# A nanobody against a bacterial DUF2255 family protein

The nanobody covers a patch of a bacterial DUF2255 family protein where a β-strand lies among loops and helices. This surface offers backbone groups for hydrogen bonding and a mixture of hydrophobic, polar and charged side chains.

Target sequence: MAKWTAAELTRIAETEELQLAAAGRDGTLRMPVTIWVVRHGRDLYVRSVNGADSAWLRTARDSGHGRIRAGSIDQDVDFAAADHALDDEIDHEYATKYQRYAASIIAEITSAKARSTTLRLLPRQ

Starting nanobody: QLQLVESGGGLVQAGGSMRLSCAASRNAIIIRMGWHRQAPGKQRELVAKIELGSTYYADSVKGRFTISRDNTKNTVYLQMNSLKVEDTAVYYCAAFILYGSGDYWGQGTQVTVSS

Computed backbone of the complex, before any changes:
């Protein structure tokens, strides 16, 4: 499996917002959505604050791939299900990176609804 | 569906004050909110913007207008003081919302400044 370089991880982790475009099954990219992204270890994770019914998440799960933009990084990605044993660690990464937001907002992205949507991003060659 | 609802517009005499409000119809993570205006025959222009505590003002309104935000109500305000006839326009609220698609706009509220 392709892995993120240390430079890519640093760049993406420092970016406030990720532009994510899920690909449809026909290979065409859908409209980008602006979302949060966190790093844990050598991996990158995203969640849907709107839960499992969000259009971008359904599209991402259905095709398994898309494209992200984060600062100077513009990269095709694969989506993989996250190991839910890491939910607490990923919650901590959100709370740390986005600590300047109100606690109620952090509670939304760390809710059971949001946790259930966690995807791992993998670089696509 | 998320909607932005403006209020507070109307008729005011030059030199007067007016406060516009814009509220989101549901809870949302709002990265930035702002006010734009469009005078008759002119292009829509950014008036004021607030993003995570930082503010921006167009030169034509600096020192007279103040943007502020109440995060507990998902509401942004535009306090307009020392109003001039040139401030007459339809004022639109706009928001950039995390996990949304593009920018969201209100329907606009008329502000008319009479001399």
């Amino acid at each position: 499996m392709a892995k993120w370089t240390a430079a890519e991880l640093t760049r993406i982790a420092e970016t406030e917002e990720l532009q994510l475009a899920a690909a449809g099954r026909d290979g065409t990219l859908r409209m980008p959505v602006t979302i949060w992204v966190v790093r844990h270890g050598r991996d990158l994770y995203v969640r849907s604050v709107n839960g499992a019914d969000s259009a971008w998440l359904r599209t991402a799960r259905d095709s398994g791939h898309g494209r992200i933009r984060a600062g100077s990084i513009d990269q095709d990605v694969d989506f993989a299900a996250a190991d839910h044993a890491l939910d607490d660690e990923i919650d901590h990464e959100y709370a740390t990176k986005y600590q300047r937001y109100a606690a109620s907002i952090i509670a939304e992205i760390t809710s059971a609804k949001a946790r259930s949507t966690t995807l791992r991003l993998l670089p696509r060659q | 569906q998320l909607q932005l609802v403006e209020s507070g517009g109307g008729l005011v005499q030059a030199g007067g004050s007016m406060r516009l409000s814009c509220a989101a119809s549901r809870n949302a993570i709002i990265i930035r909110m702002g006010w734009h205006r469009q005078a008759p025959g002119k292009q829509r222009e950014l008036v004021a913007k607030i993003e995570l505590g930082s503010t921006y003002y167009a030169d034509s309104v600096k020192g007279r207008f103040t943007i502020s935000r109440d995060n507990t109500k998902n509401t942004v305000y535009l306090q307009m003081n020392s109003l001039k006839v040139e401030d007459t326009a339809v004022y639109y609220c706009a928001a950039f919302i995390l996990y949304g698609s593009g920018d969201y706009w209100g329907q606009g509220t008329q502000v008319t400044v009479s001399s």

None of these binders was made or assayed, so structures and outcomes alike are computed. Numbering is sequential along each chain and follows no antibody scheme. Every mutation is in the nanobody, and each mutant is compared with the parent sequence, the best design up to that point.

## The CDR loops and the target strand

Leu52 to Asp, together with Gly100 to Ala, is predicted to bind far worse. In the parent, Leu52 in CDR2 rests against target Tyr101, while Gly100 in CDR3 grazes target strand residues Val33 and Thr34. The mutant cannot be placed reliably. A charge beside the aromatic ring or a methyl group crowding the strand could be responsible.

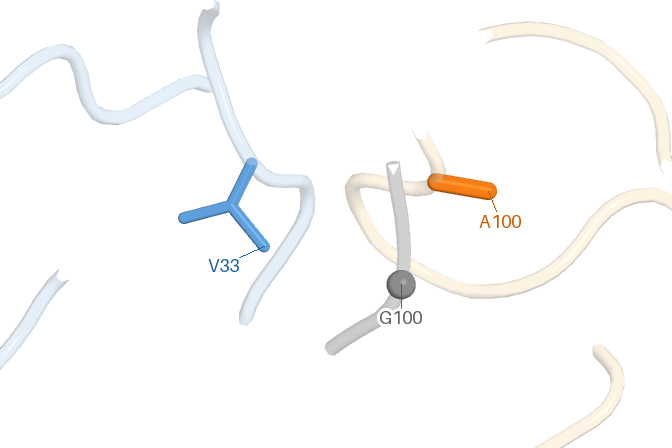
Gly100 to Ala, overlaid on the parent's pose near target Val33, with the old side chain gray, the new one orange and target residues blue. The close-ups each come from a single predicted structure, whose polar contacts are dashed; the text goes by what most predictions agree on, which may be fewer bonds.

Phe96 to Leu in CDR3 raises the predicted affinity. Both side chains contact target Thr34, but the rest of the loop settles differently. Binder Gly100 gains a backbone hydrogen bond with Thr34, and binder Ser101 reaches target Met31. Binder Tyr99 leaves target Ile109 and bonds to the backbone of target Val49. The smaller residue may let CDR3 lie better along the strand. Leu96 enters the parent sequence.

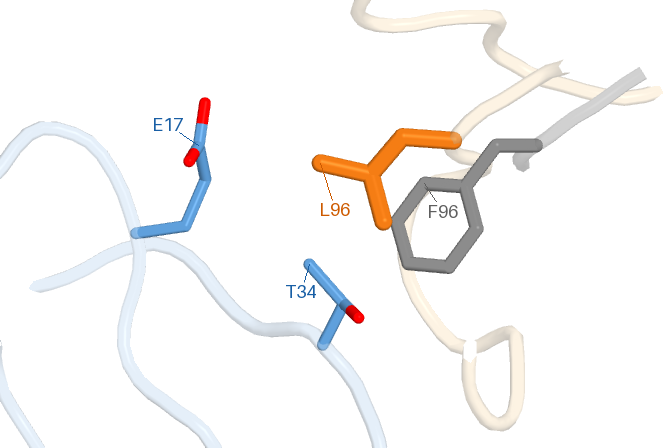
Phe96 to Leu, with target Glu17 and Thr34.

Tyr99 to Arg is expected to give a much weaker binder. This CDR3 tyrosine pairs its backbone with target Thr34, lies against Ile35, Ser48, Val49 and Trp56, and hydrogen-bonds to the backbone of Arg47 and Val49. No dependable complex emerges with arginine, whose long, charged side chain probably suits this niche poorly.

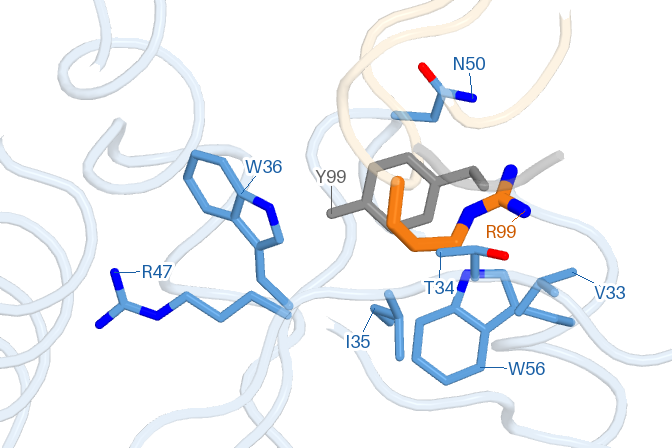
Tyr99 to Arg, with target residues including Thr34, Ile35, Arg47 and Trp56.

## CDR3 beside target Ile35 and Trp36

With Leu52 to Pro and Leu98 to Phe, predicted affinity is far lower. The parent's Leu52 touches target Arg100 and Tyr101 and makes a backbone hydrogen bond to Arg100. Leu98 in CDR3 sits against the target's hydrophobic Ile35 and Trp36. The mutant's binding mode is uncertain: proline could strain CDR2, or phenylalanine could be too bulky.

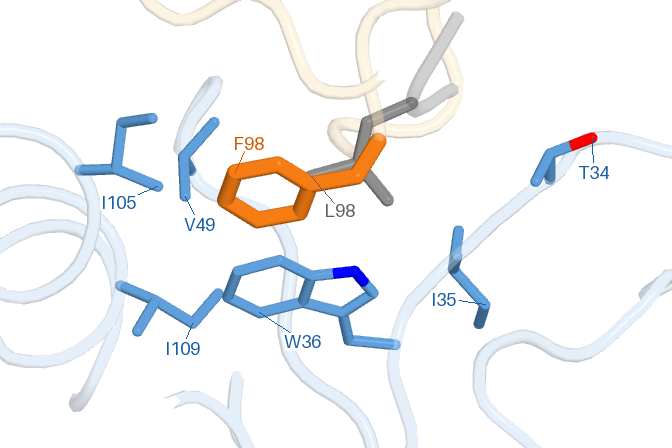
Leu98 to Phe, with target residues including Ile35, Trp36 and Val49.

Pairing Leu98 to Phe with Ser101 to His is predicted to be severely damaging. The parent's Ser101 contacts target Met31 and hydrogen-bonds to the backbone of Pro32, which a larger histidine might not manage. This mutant also lacks a reliable placement, casting suspicion on the shared phenylalanine.

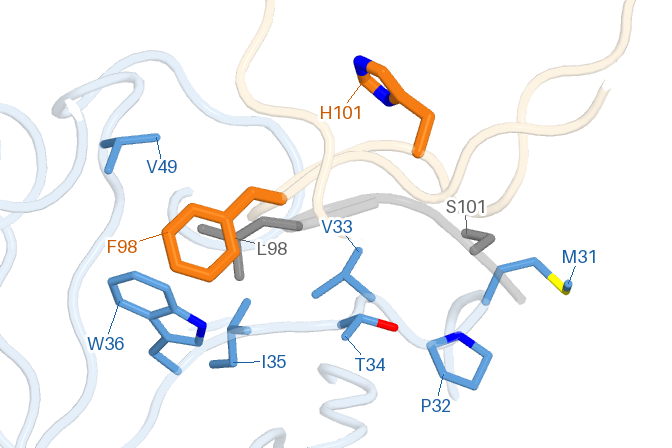
Leu98 to Phe and Ser101 to His, with target Met31 through Trp36 and Val49.

The mutant carrying Leu96 to Ser and Leu98 to Tyr is predicted to bind much more weakly. The two leucines cover target Thr34, Ile35 and Trp36, and their replacements yield no trustworthy complex. Serine removes nonpolar surface while tyrosine adds bulk, and these effects cannot be separated.

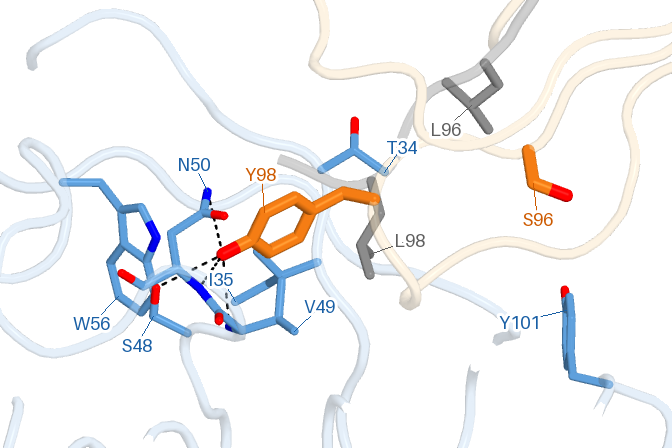
Leu96 to Ser and Leu98 to Tyr, with target residues including Thr34, Ile35 and Val49.

## Around the target loops at Glu17 and Ser48

Ile31 to Leu with Tyr99 to Asn is predicted to bind more tightly. In CDR1, Leu31 keeps isoleucine's contact with target Glu17 and also reaches Trp36 and Tyr101. Asn99 preserves the backbone pairing with target Thr34, hydrogen-bonds to Ser48 and Trp56, and nestles against Val49 and Asn50. Binder Leu98 now touches Val49 too, and binder Glu51 no longer sits close to the like-charged Glu17. Better packing, the small amide's hydrogen bonds or both may explain the gain. Both mutations are carried forward.

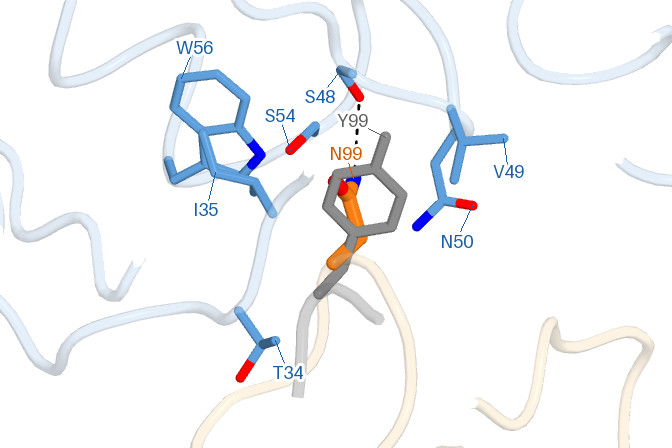
Tyr99 to Asn, with target residues including Thr34, Ser48, Asn50 and Trp56.

Predicted affinity falls sharply for Arg32 to Tyr combined with Asn99 to Leu. Arg32 in CDR1 forms a salt bridge with target Glu17, which tyrosine cannot replace, and leucine lacks asparagine's hydrogen-bonding side chain. Either loss could explain why the mutant finds no convincing position.

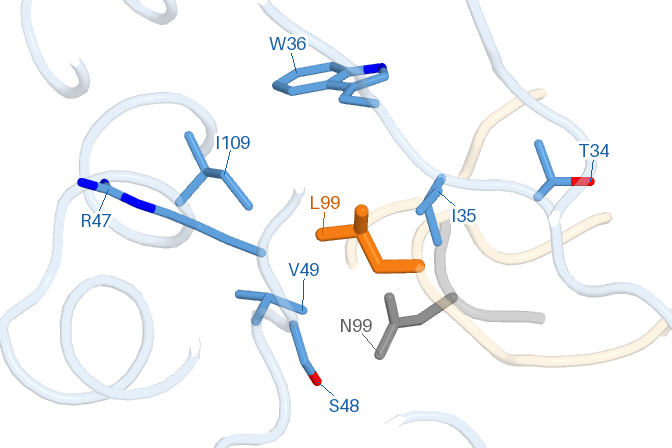
Asn99 to Leu, with target residues including Thr34, Ser48 and Val49.

Leu98 to Phe plus Ser101 to Arg is expected to make a far weaker binder. Phe98 retains leucine's contacts with target Ile35, Trp36 and Val49, and Arg101 leans on target Met31, which serine only brushes in this parent. However, binder Ile29 and Asn99 both lose Val49, and Asn99 loses its hydrogen bond to target Ser48. The ring may hold its own place at its neighbors' expense.

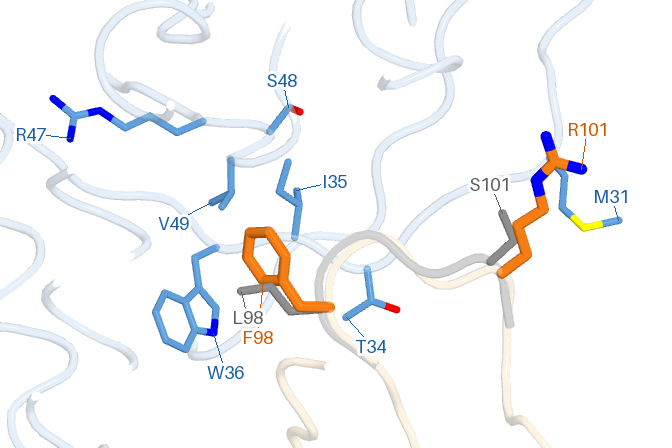
Leu98 to Phe and Ser101 to Arg, with target residues including Met31, Trp36 and Val49.

## CDR1 and CDR2 near target Tyr101 and Ile105

Leu52 to Pro alone is predicted to be tolerated, with about the same affinity. Proline touches target Arg100 and Tyr101 just as leucine does. This suggests that Phe98 is the harmful member of the earlier pair with Pro52, although the parent has since changed. The parent sequence keeps Leu52.

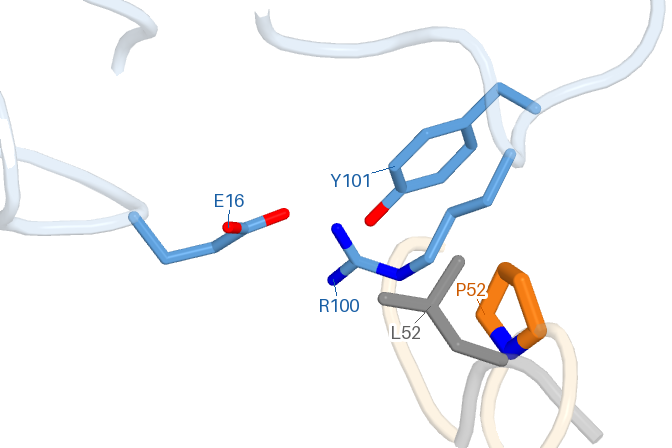
Leu52 to Pro, with target Glu16, Arg100 and Tyr101.

Changing Ile29 to Glu greatly lowers predicted affinity. This CDR1 isoleucine lies against target Val49 and the helix residue Ile105, and the mutant has no well-defined bound position. Burying a carboxylate among nonpolar side chains is probably too costly.

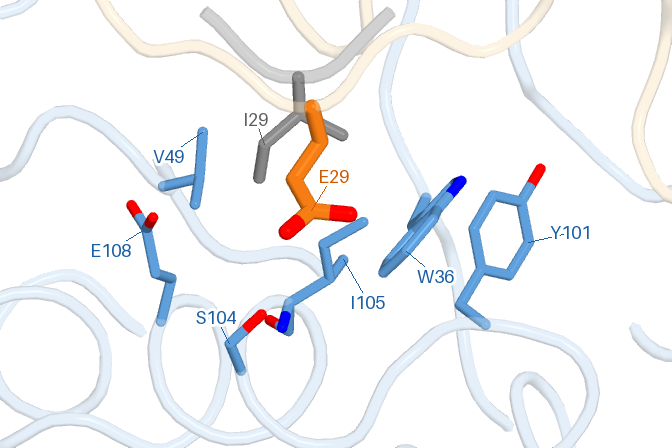
Ile29 to Glu, overlaid on the parent's pose, with target residues including Val49, Ile105 and Glu108.

Leu31 to Phe is predicted to bind far worse. The ring keeps contact with target Glu17 and Tyr101 but exchanges Trp36 for Thr34. Both aliphatic residues seen here may fit better than a flat ring, though this modest exchange hardly explains so large a drop.

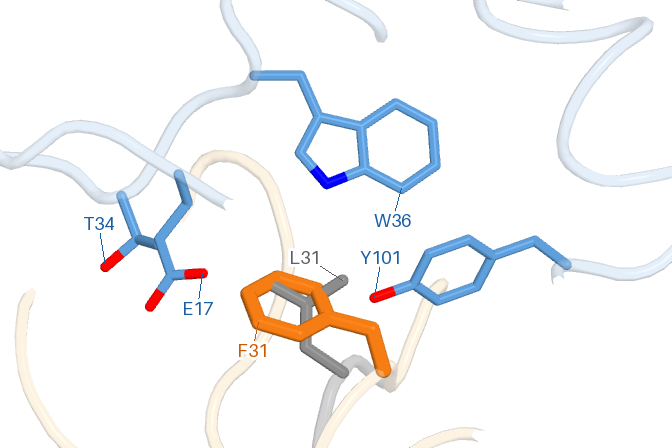
Leu31 to Phe, with target Glu17, Thr34, Trp36 and Tyr101.

## CDR3 along target Met31 to Thr34

Gly102 to Tyr is predicted to be highly damaging. This CDR3 glycine only skims target Pro32. Tyrosine adds contact with target Met31, while binder Glu51 comes close to target Glu17 again. The loop may need glycine's flexibility or small size, but the contacts leave the cause unclear.

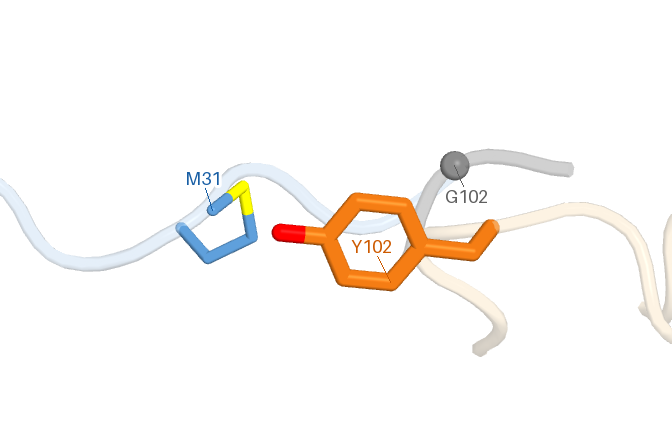
Gly102 to Tyr, with target Met31.

Leu52 to Thr with Asn99 to Ile gives much lower predicted affinity. Threonine offers less nonpolar surface to target Arg100 and Tyr101, and isoleucine's side chain cannot hydrogen-bond to target Ser48 or Trp56. Without a reliable model of the complex, both explanations remain open.

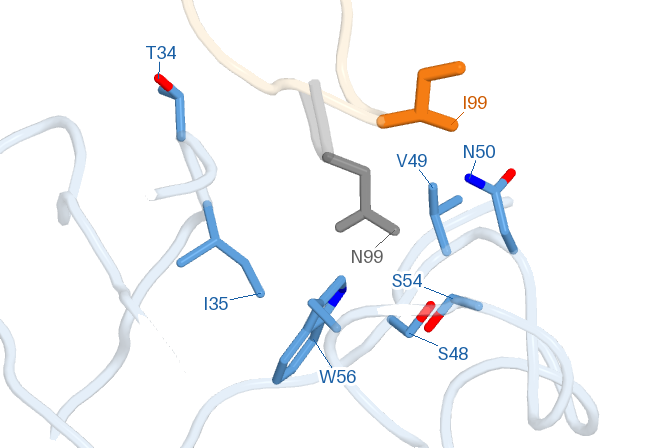
Asn99 to Ile, with target residues including Ser48, Val49, Asn50 and Trp56.

Leu96 to Lys is expected to produce a stronger binder. Lysine makes only glancing contact with target Thr34, where leucine sits snugly, and binder Glu51 again approaches target Glu17, so the contacts do not explain the gain. A positive charge might complement Glu17 from a distance, but no new salt bridge appears. Lys96 joins the parent sequence.

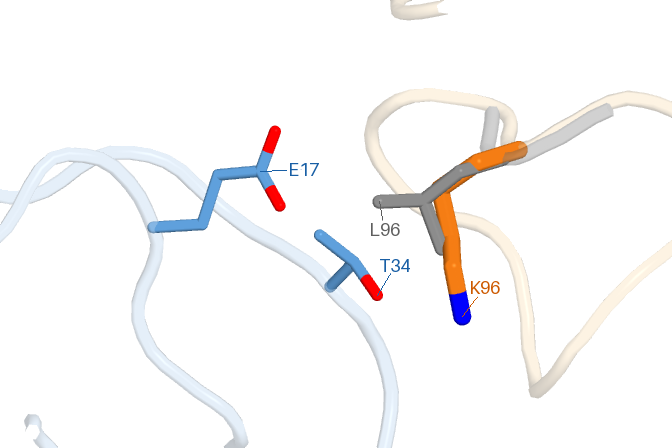
Leu96 to Lys, with target Glu17 and Thr34.

Ile29 to Val alongside Asn99 to His is predicted to bind far more weakly. In this parent Ile29 reaches target Ile105 and Glu108, whereas the shorter valine reaches only Ile105. His99 keeps the backbone pairing with target Thr34 but, like tyrosine, bonds to the backbone of Arg47 and Val49, giving up asparagine's bonds to Ser48 and Trp56. Either mutation could account for the loss.

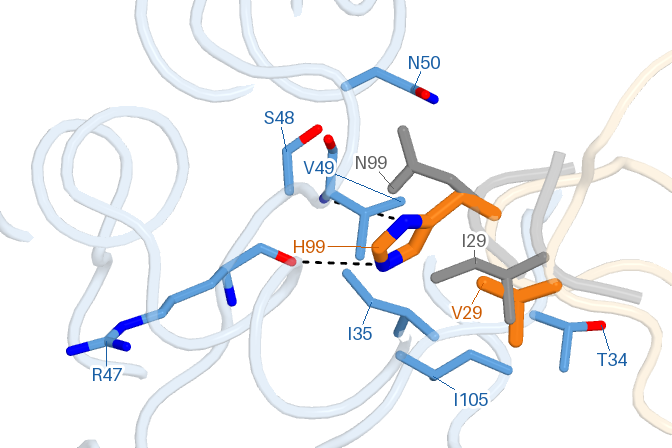
Ile29 to Val and Asn99 to His, with target residues including Thr34, Arg47, Val49 and Ile105.

## The whole interface

The best design carries Ile31 to Leu, Phe96 to Lys and Tyr99 to Asn. It is predicted to bind far better than the starting nanobody, and its interface is modelled with confidence.

Final nanobody: QLQLVESGGGLVQAGGSMRLSCAASRNAIILRMGWHRQAPGKQRELVAKIELGSTYYADSVKGRFTISRDNTKNTVYLQMNSLKVEDTAVYYCAAKILNGSGDYWGQGTQVTVSS

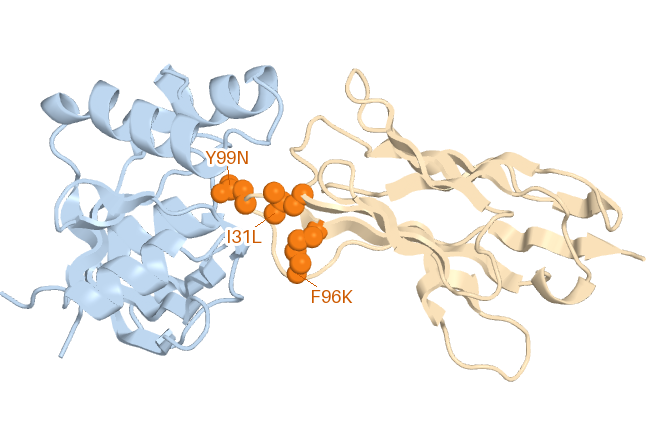
The final complex, with the target pale blue, the binder pale orange and the side chains that differ from the start as orange spheres.

The predictions favor a CDR3 that pairs its backbone with target Thr34 through positions 99 and 100. They favor leucine at 98 against target Ile35, Trp36 and Val49, and a small polar asparagine at 99 facing target Ser48 and Trp56, although its benefit is seen only together with Leu31. At position 96, lysine is preferred to leucine, and leucine to phenylalanine.

In CDR1, the favored arrangement has aliphatic side chains at 29 and 31, with Arg32 opposite target Glu17. Position 52 in CDR2 accepts leucine or proline. The clearest changes to avoid are glutamate at 29, phenylalanine at 31, arginine at 99 and tyrosine at 102. Aromatic rings at 98, aliphatic residues at 99 and larger residues at 100 and 101 also look unfavorable, though that evidence comes only from paired mutations.